Mutational trials of a minibinder against an ArsR-type helix-turn-helix protein

The target is an HTH arsR-type domain-containing protein from Candidatus Marsarchaeota group 1, and the sequence used may be one domain of it.

Target sequence: MFGETQREILGVLSQEQERRILLYLVERSSCTQKELVKYTGVSASTINSHMKRLIDARLVNAKREAQFVRYELAVEKERVLKLLIIQEFGKGLQKLYPK

Starting binder, 71 residues: MSEEEREERRKRFVRSLMKEALDELAPYMSPEELSRLKEIVTKQVAKSAGESESVIEVIRKILEELEKLLQ

Predicted complex (target, then binder):
Amino acid sequence: MFGETQREILGVLSQEQERRILLYLVERSSCTQKELVKYTGVSASTINSHMKRLIDARLVNAKREAQFVRYELAVEKERVLKLLIIQEFGKGLQKLYPK
Amino acid sequence: MSEEEREERRKRFVRSLMKEALDELAPYMSPEELSRLKEIVTKQVAKSAGESESVIEVIRKILEELEKLLQ
Repeated sequence: MFGETQREILGVLSQEQERRILLYLVERSSCTQKELVKYTGVSASTINSHMKRLIDARLVNAKREAQFVRYELAVEKERVLKLLIIQEFGKGLQKLYPK
Repeated sequence: MSEEEREERRKRFVRSLMKEALDELAPYMSPEELSRLKEIVTKQVAKSAGESESVIEVIRKILEELEKLLQ
């Protein structure tokens, strides 16, 4: 059985945009809000909401810079990749036995 | 390090991550489901790792194939 903290993280990862953002950070190590807006195509306000959920799940850290915020992974890249894999396998299992 | 050696390291890394993920899900799966998923992962790692240049792209392709097959 997954622990309660891991279930909360997987719940956040049920959203496609959070998964896309995490993979982006795995590839690039860090990014700004502006880069995420360009990459995802959604508004800055929407990015702030996604990043808040990722920060609350302790997957991302925000680093203050004078005029903007830079985001980076709070955990090792390998752990992020494993969580994303588990989420995808879990999606398949949900089709076999719905909650 | 040769290109062949880099490819083998990439394959081992991807296999290890997939195995860890499957091990965490194993208690929630029947033996048949687990066996089938392991076969799919093994085939896709071999296929994708030979065609891709990055670990992340290999993993993305494998996840896409798994999504199709599990549908």

The site is mostly helical. Target Leu81, Ile85, Ile86, Phe89 and Leu93 form a hydrophobic strip bordered by Glu78, Lys82 and Glu88, which the binder meets chiefly with helices 1 and 3. All structures and binding effects described here are inferred by computation, not observed. Each trial mutates the current lead, initially the starting binder, and mutated positions are always the binder's.

Trial 1. Leu17→Val alters a helix 1 residue resting on target Glu78 and Leu81. The mutation is predicted to compromise affinity. No reliable pose emerges, but the shorter, β-branched valine may reach this patch poorly and suit the helix less well.

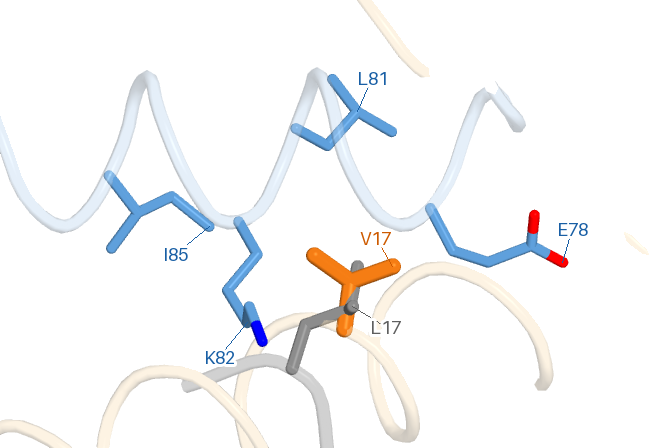
Leu17→Val beside target Glu78, Leu81, Lys82 and Ile85, with the old side chain gray, the new one orange and target residues blue. Each close-up shows one of several predicted models, with close polar atoms joined by dashes; a bond that most other predictions lack is treated as absent in the text.

Trial 2. Met29→Trp changes a loop residue touching target Leu93. Predicted binding afterward is reduced. The complex cannot be modelled with confidence; a rigid indole may not fit where flexible methionine does.

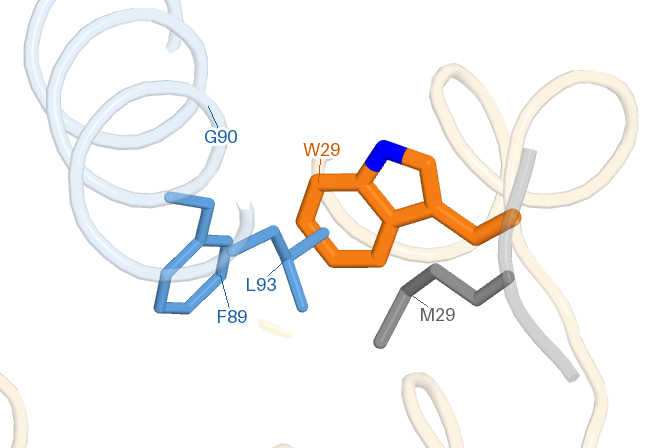
Met29→Trp with target Phe89, Gly90 and Leu93.

Trial 3. Glu24→Asp shortens a helix 1 side chain that hydrogen-bonds to target Gln6, forms a salt bridge with target Lys82 and touches target Ile86. The modelled interface is plausibly as stable as before, and the mutation is not kept. Aspartate loses the hydrogen bond but preserves the other contacts, suggesting that this bond is dispensable.

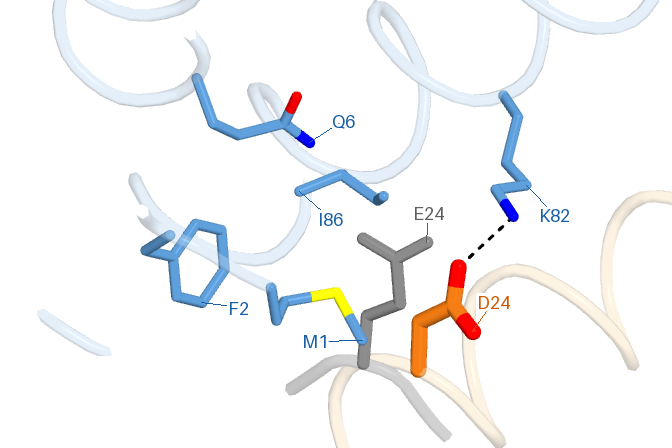
Glu24→Asp with target Gln6, Lys82 and Ile86.

Trial 4. Leu22→Tyr + Glu24→Gln + Ile56→Thr alters helix 1 contacts with target Phe89, Gln6, Lys82 and Ile86, and helix 3 contacts with target Val26 and Glu27. Once these mutations are made, the binder is expected to grip far more loosely than the current lead. Without a dependable pose, the cause is uncertain: removing a salt-bridging charge and making two hydrophobic positions more polar could each contribute.

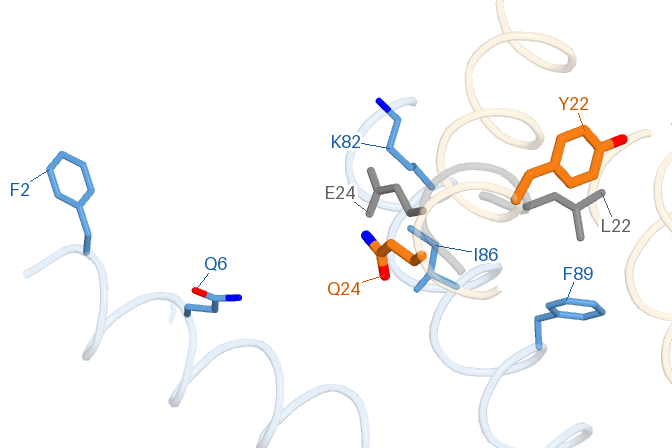
Leu22→Tyr + Glu24→Gln with target Gln6, Lys82, Ile86 and Phe89.

Trial 5. Phe13→Met + Glu20→Asp + Leu66→Val changes residues touching target Glu78, Lys82 and Phe89, respectively. Computed binding remains comparable, and the current lead stays. Met13 has no steady contact, Asp20 touches target Lys82 without the former salt bridge, and Val66 meets target Glu88 and Phe89. The individual effects may be small or may cancel.

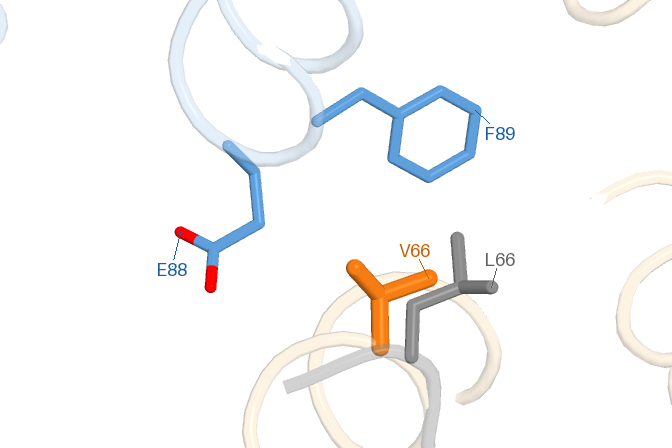
Leu66→Val with target Glu88 and Phe89.

Trial 6. Leu37→Ala trims a helix 2 residue that has no persistent target contact. The predicted verdict is a large gain, and this variant becomes the current lead. Ala37 also lacks steady contact, but binder Leu17, Met29 and Leu70 newly reach target Lys82, Phe89 and Leu93, respectively, while binder Ala21 and Val41 leave target Phe89. Removing bulk may let the helices settle better around that ring.

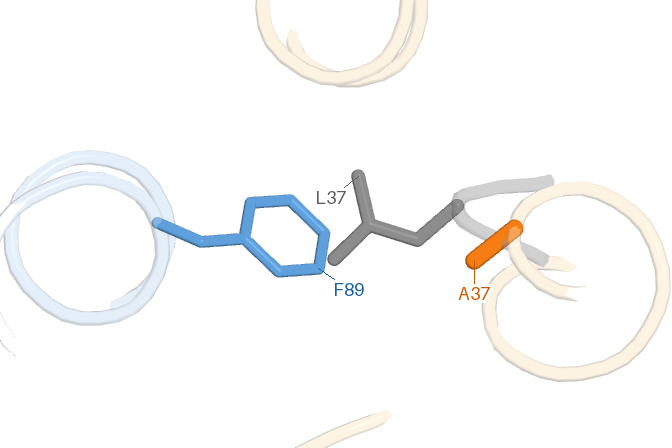
Leu37→Ala with target Phe89.

Trial 7. Leu66→Val, now alone, shortens a helix 3 residue lying against target Phe89. The mutation is predicted to lower affinity. Valine touches target Glu88 and Phe89, but binder Leu25 and Leu70 both lose target Leu93, and Leu70 also loses target Gly92. Since trial 5 tolerates valine, its cost probably depends on the surrounding sequence.

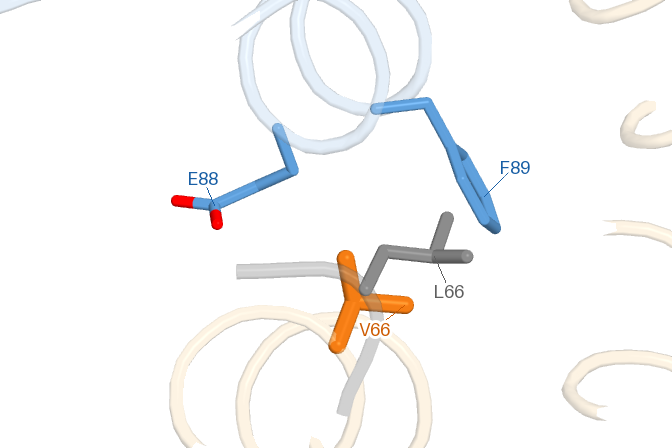
Leu66→Val with target Glu88 and Phe89, the old binder superposed on the new pose.

Trial 8. Phe13→His replaces a helix 1 ring that now covers target Glu78 and Leu81. Predicted binding afterward is greatly reduced. Histidine retains only target Glu78, and binder Leu17 and Leu25 lose some packing. Methionine is tolerated in trial 5, albeit in another background, so polarity may matter more than the lost contact.

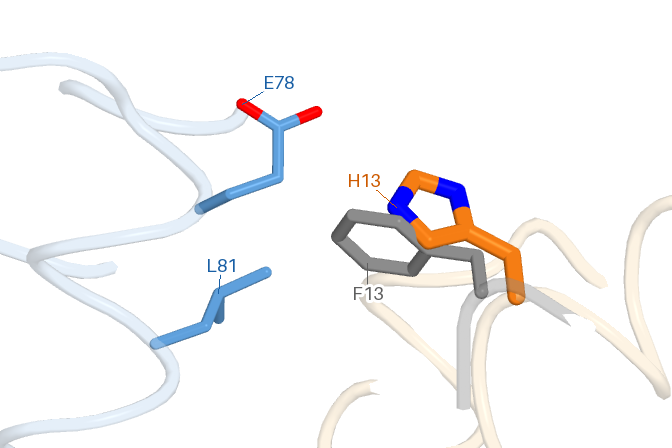
Phe13→His with target Glu78 and Leu81.

Trial 9. Tyr28→Phe removes the hydroxyl from a residue at the end of helix 1 that touches target Met1 and hydrogen-bonds to its backbone. The modelled interface is about as stable as before, leaving the current lead in place. Phenylalanine lies against target Met1 and Phe2, so nonpolar contact appears sufficient here.

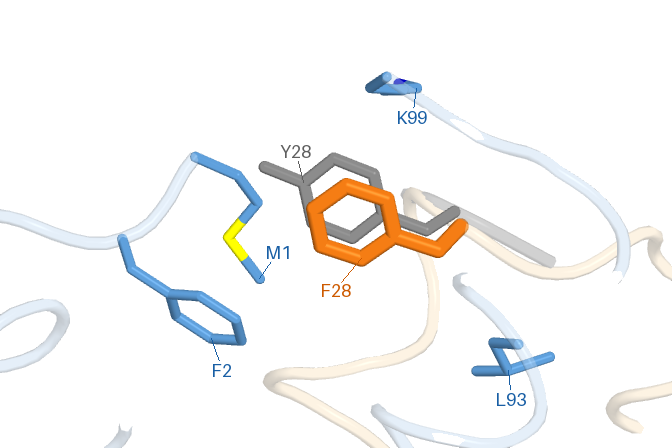
Tyr28→Phe with target Met1, Phe2, Leu93 and Lys99.

Trial 10. Leu66→Trp enlarges a helix 3 side chain touching target Phe89. With this mutation, the binder is expected to hold the target more loosely than the current lead does. Tryptophan keeps that contact and adds packing and a backbone hydrogen bond at target Glu88. However, binder Glu20 loses its salt bridge, and binder Phe13 and Leu25 lose target Leu81 and Leu93, respectively, suggesting that the bulk displaces helix 1.

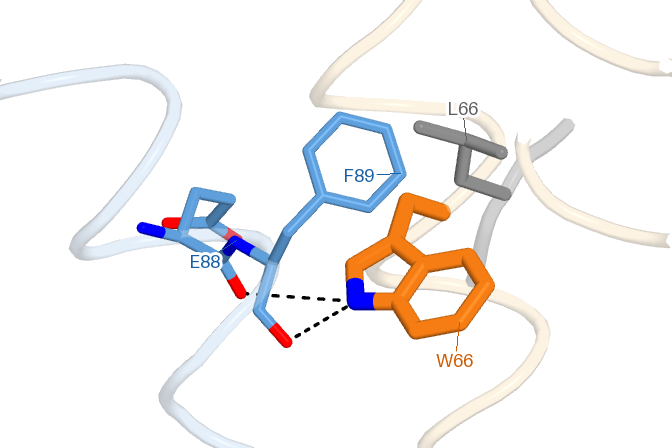
Leu66→Trp with target Glu88 and Phe89.

Trial 11. Met18→Phe + Tyr28→Met + Glu67→Met changes helix 1 contacts with target Ile85 and Met1, and a helix 3 carboxylate close to the like-charged target Glu88. Computed binding improves, and all three mutations enter the current lead. Phe18 stays on target Ile85, Met28 spans target Met1, Leu93 and Gln94, and Met67 lies against target Glu88 and Phe89. Relief of repulsion and broader packing are plausible reasons, although no mutation is tested alone.

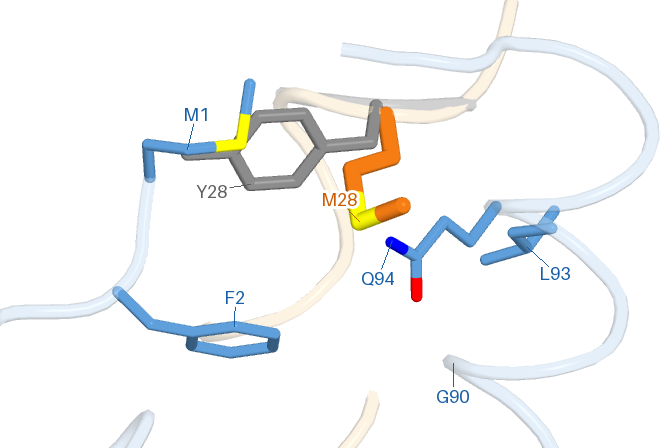
Tyr28→Met with target Met1, Phe2, Leu93 and Gln94.

Trial 12. Leu70→Val shortens a helix 3 residue touching target Phe89, Gly92, Leu93 and Leu96. The predicted verdict is neutral, and leucine is retained. Valine keeps all these partners except target Leu96, which may therefore contribute little.

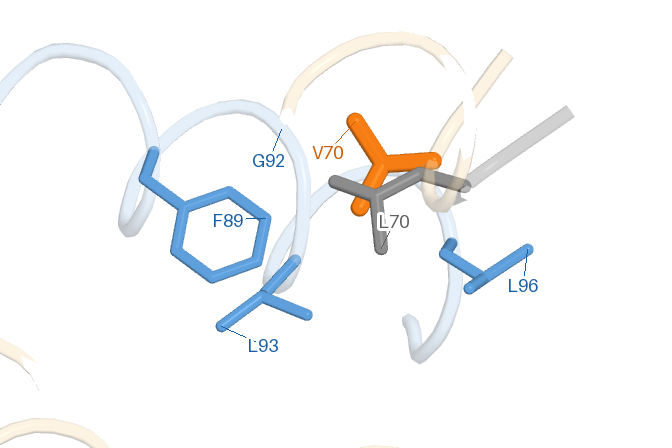
Leu70→Val with target Phe89, Gly92, Leu93 and Leu96.

Trial 13. Ile56→Val + Arg60→Leu + Leu70→Val combines that mutation with two more in helix 3, where Ile56 touches target Leu23 and Glu27 and Arg60 now has no steady target partner. The set is predicted to compromise affinity. Both valines preserve their predecessors' contacts, Leu60 only grazes target Leu84, and binder Met28 loses target Met1. Trial 12 points toward position 56, position 60 or the combination, but the contacts offer no clear explanation.

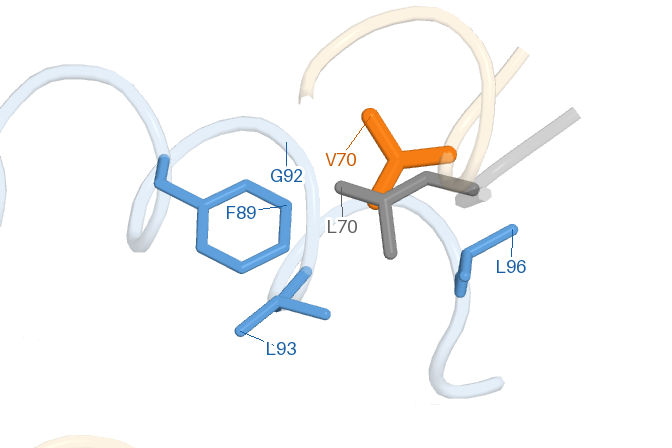
Leu70→Val alongside target Phe89, Gly92, Leu93 and Leu96.

Trial 14. Phe18→Pro + Glu20→Asp + Leu66→Tyr alters the partners of target Ile85, Lys82 and Phe89, respectively. Predicted binding afterward is sharply reduced, and the binder cannot be placed reliably. Proline probably disrupts helix 1, though the shorter acid and bulky tyrosine may share responsibility.

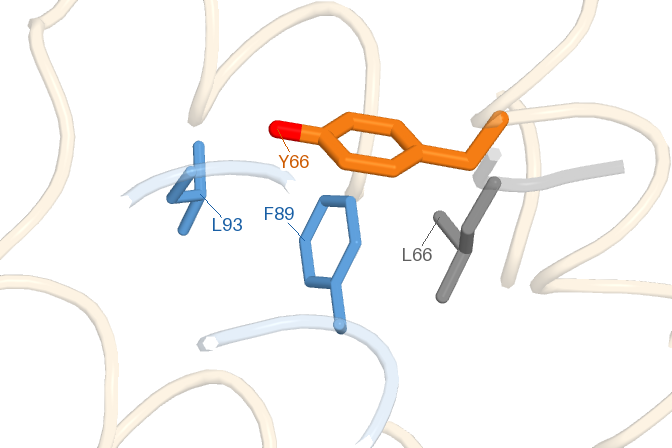
Leu66→Tyr with target Phe89 and Leu93, the variant superposed on the earlier design's pose.

Trial 15. Ser16→Arg lengthens a helix 1 residue with no lasting target contact. The modelled interface is plausibly as stable as before, and the mutation is not carried forward. Arginine forms a salt bridge with target Glu78, perhaps offset by the cost of desolvating and ordering a long side chain.

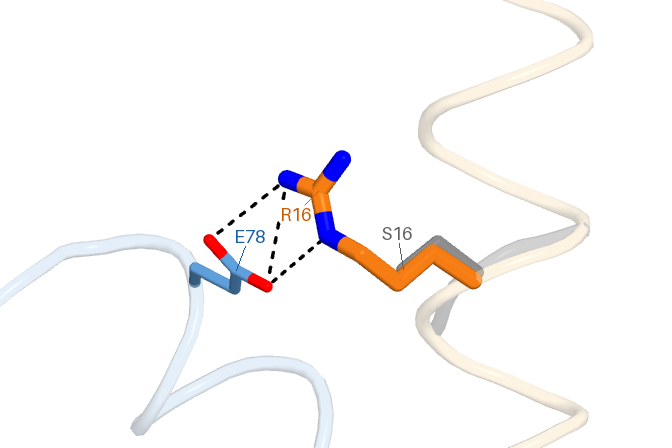
Ser16→Arg with target Glu78.

Trial 16. Leu17→Asn puts an amide where leucine meets target Glu78 and Leu81. Once it is made, the binder is expected to grip far more loosely than the current lead. No trustworthy pose results. Together with trial 1, this suggests that the position needs both leucine's reach and its hydrophobicity.

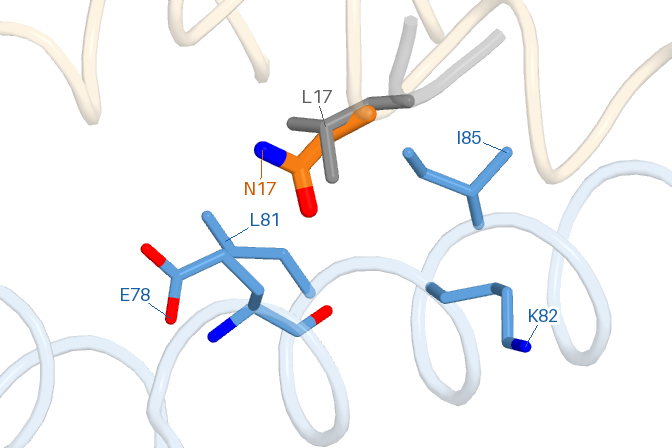
Leu17→Asn with target Glu78, Leu81, Lys82 and Ile85.

The best design overall comes from trial 11 and carries Met18→Phe + Tyr28→Met + Leu37→Ala + Glu67→Met. It is predicted to bind far better than the starting binder, with a confidently modelled interface.

Final sequence: MSEEEREERRKRFVRSLFKEALDELAPMMSPEELSRAKEIVTKQVAKSAGESESVIEVIRKILEELMKLLQ

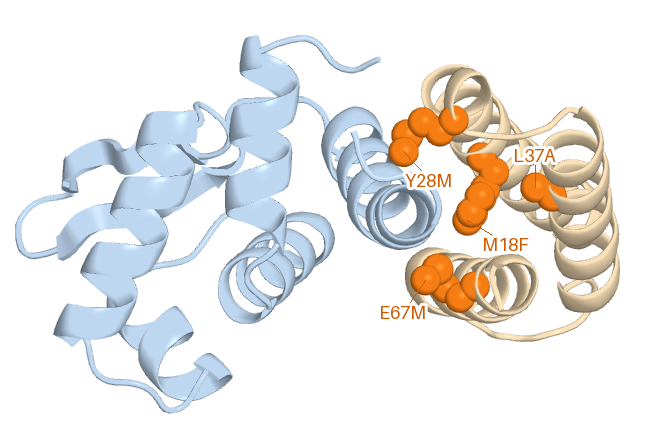
The final complex, with the target pale blue, the binder pale orange and side chains that differ from the start as orange spheres.

The predictions favor a binder that covers the target's hydrophobic strip with well-fitted nonpolar side chains. Binder Phe13 and Leu17 cover target Leu81; binder Phe18, Ala21, Ile59 and Leu63 surround target Ile85; and binder Leu22, Leu25, Met29, Leu66, Met67 and Leu70 enclose target Phe89. At the edge, binder Glu20 and Glu24 pair with target Lys82. Alanine is favored at binder position 37, as is the combination of Phe18, Met28 and Met67, which removes an acid beside target Glu88. Binder positions 24, 28 and 70 tolerate conservative changes, while an extra salt bridge from position 16 brings no predicted benefit. The predictions disfavor polar residues at binder positions 13 and 17, a shorter side chain at 17, tryptophan at 29 or 66, valine at 66 alongside Ala37, and probably proline within helix 1.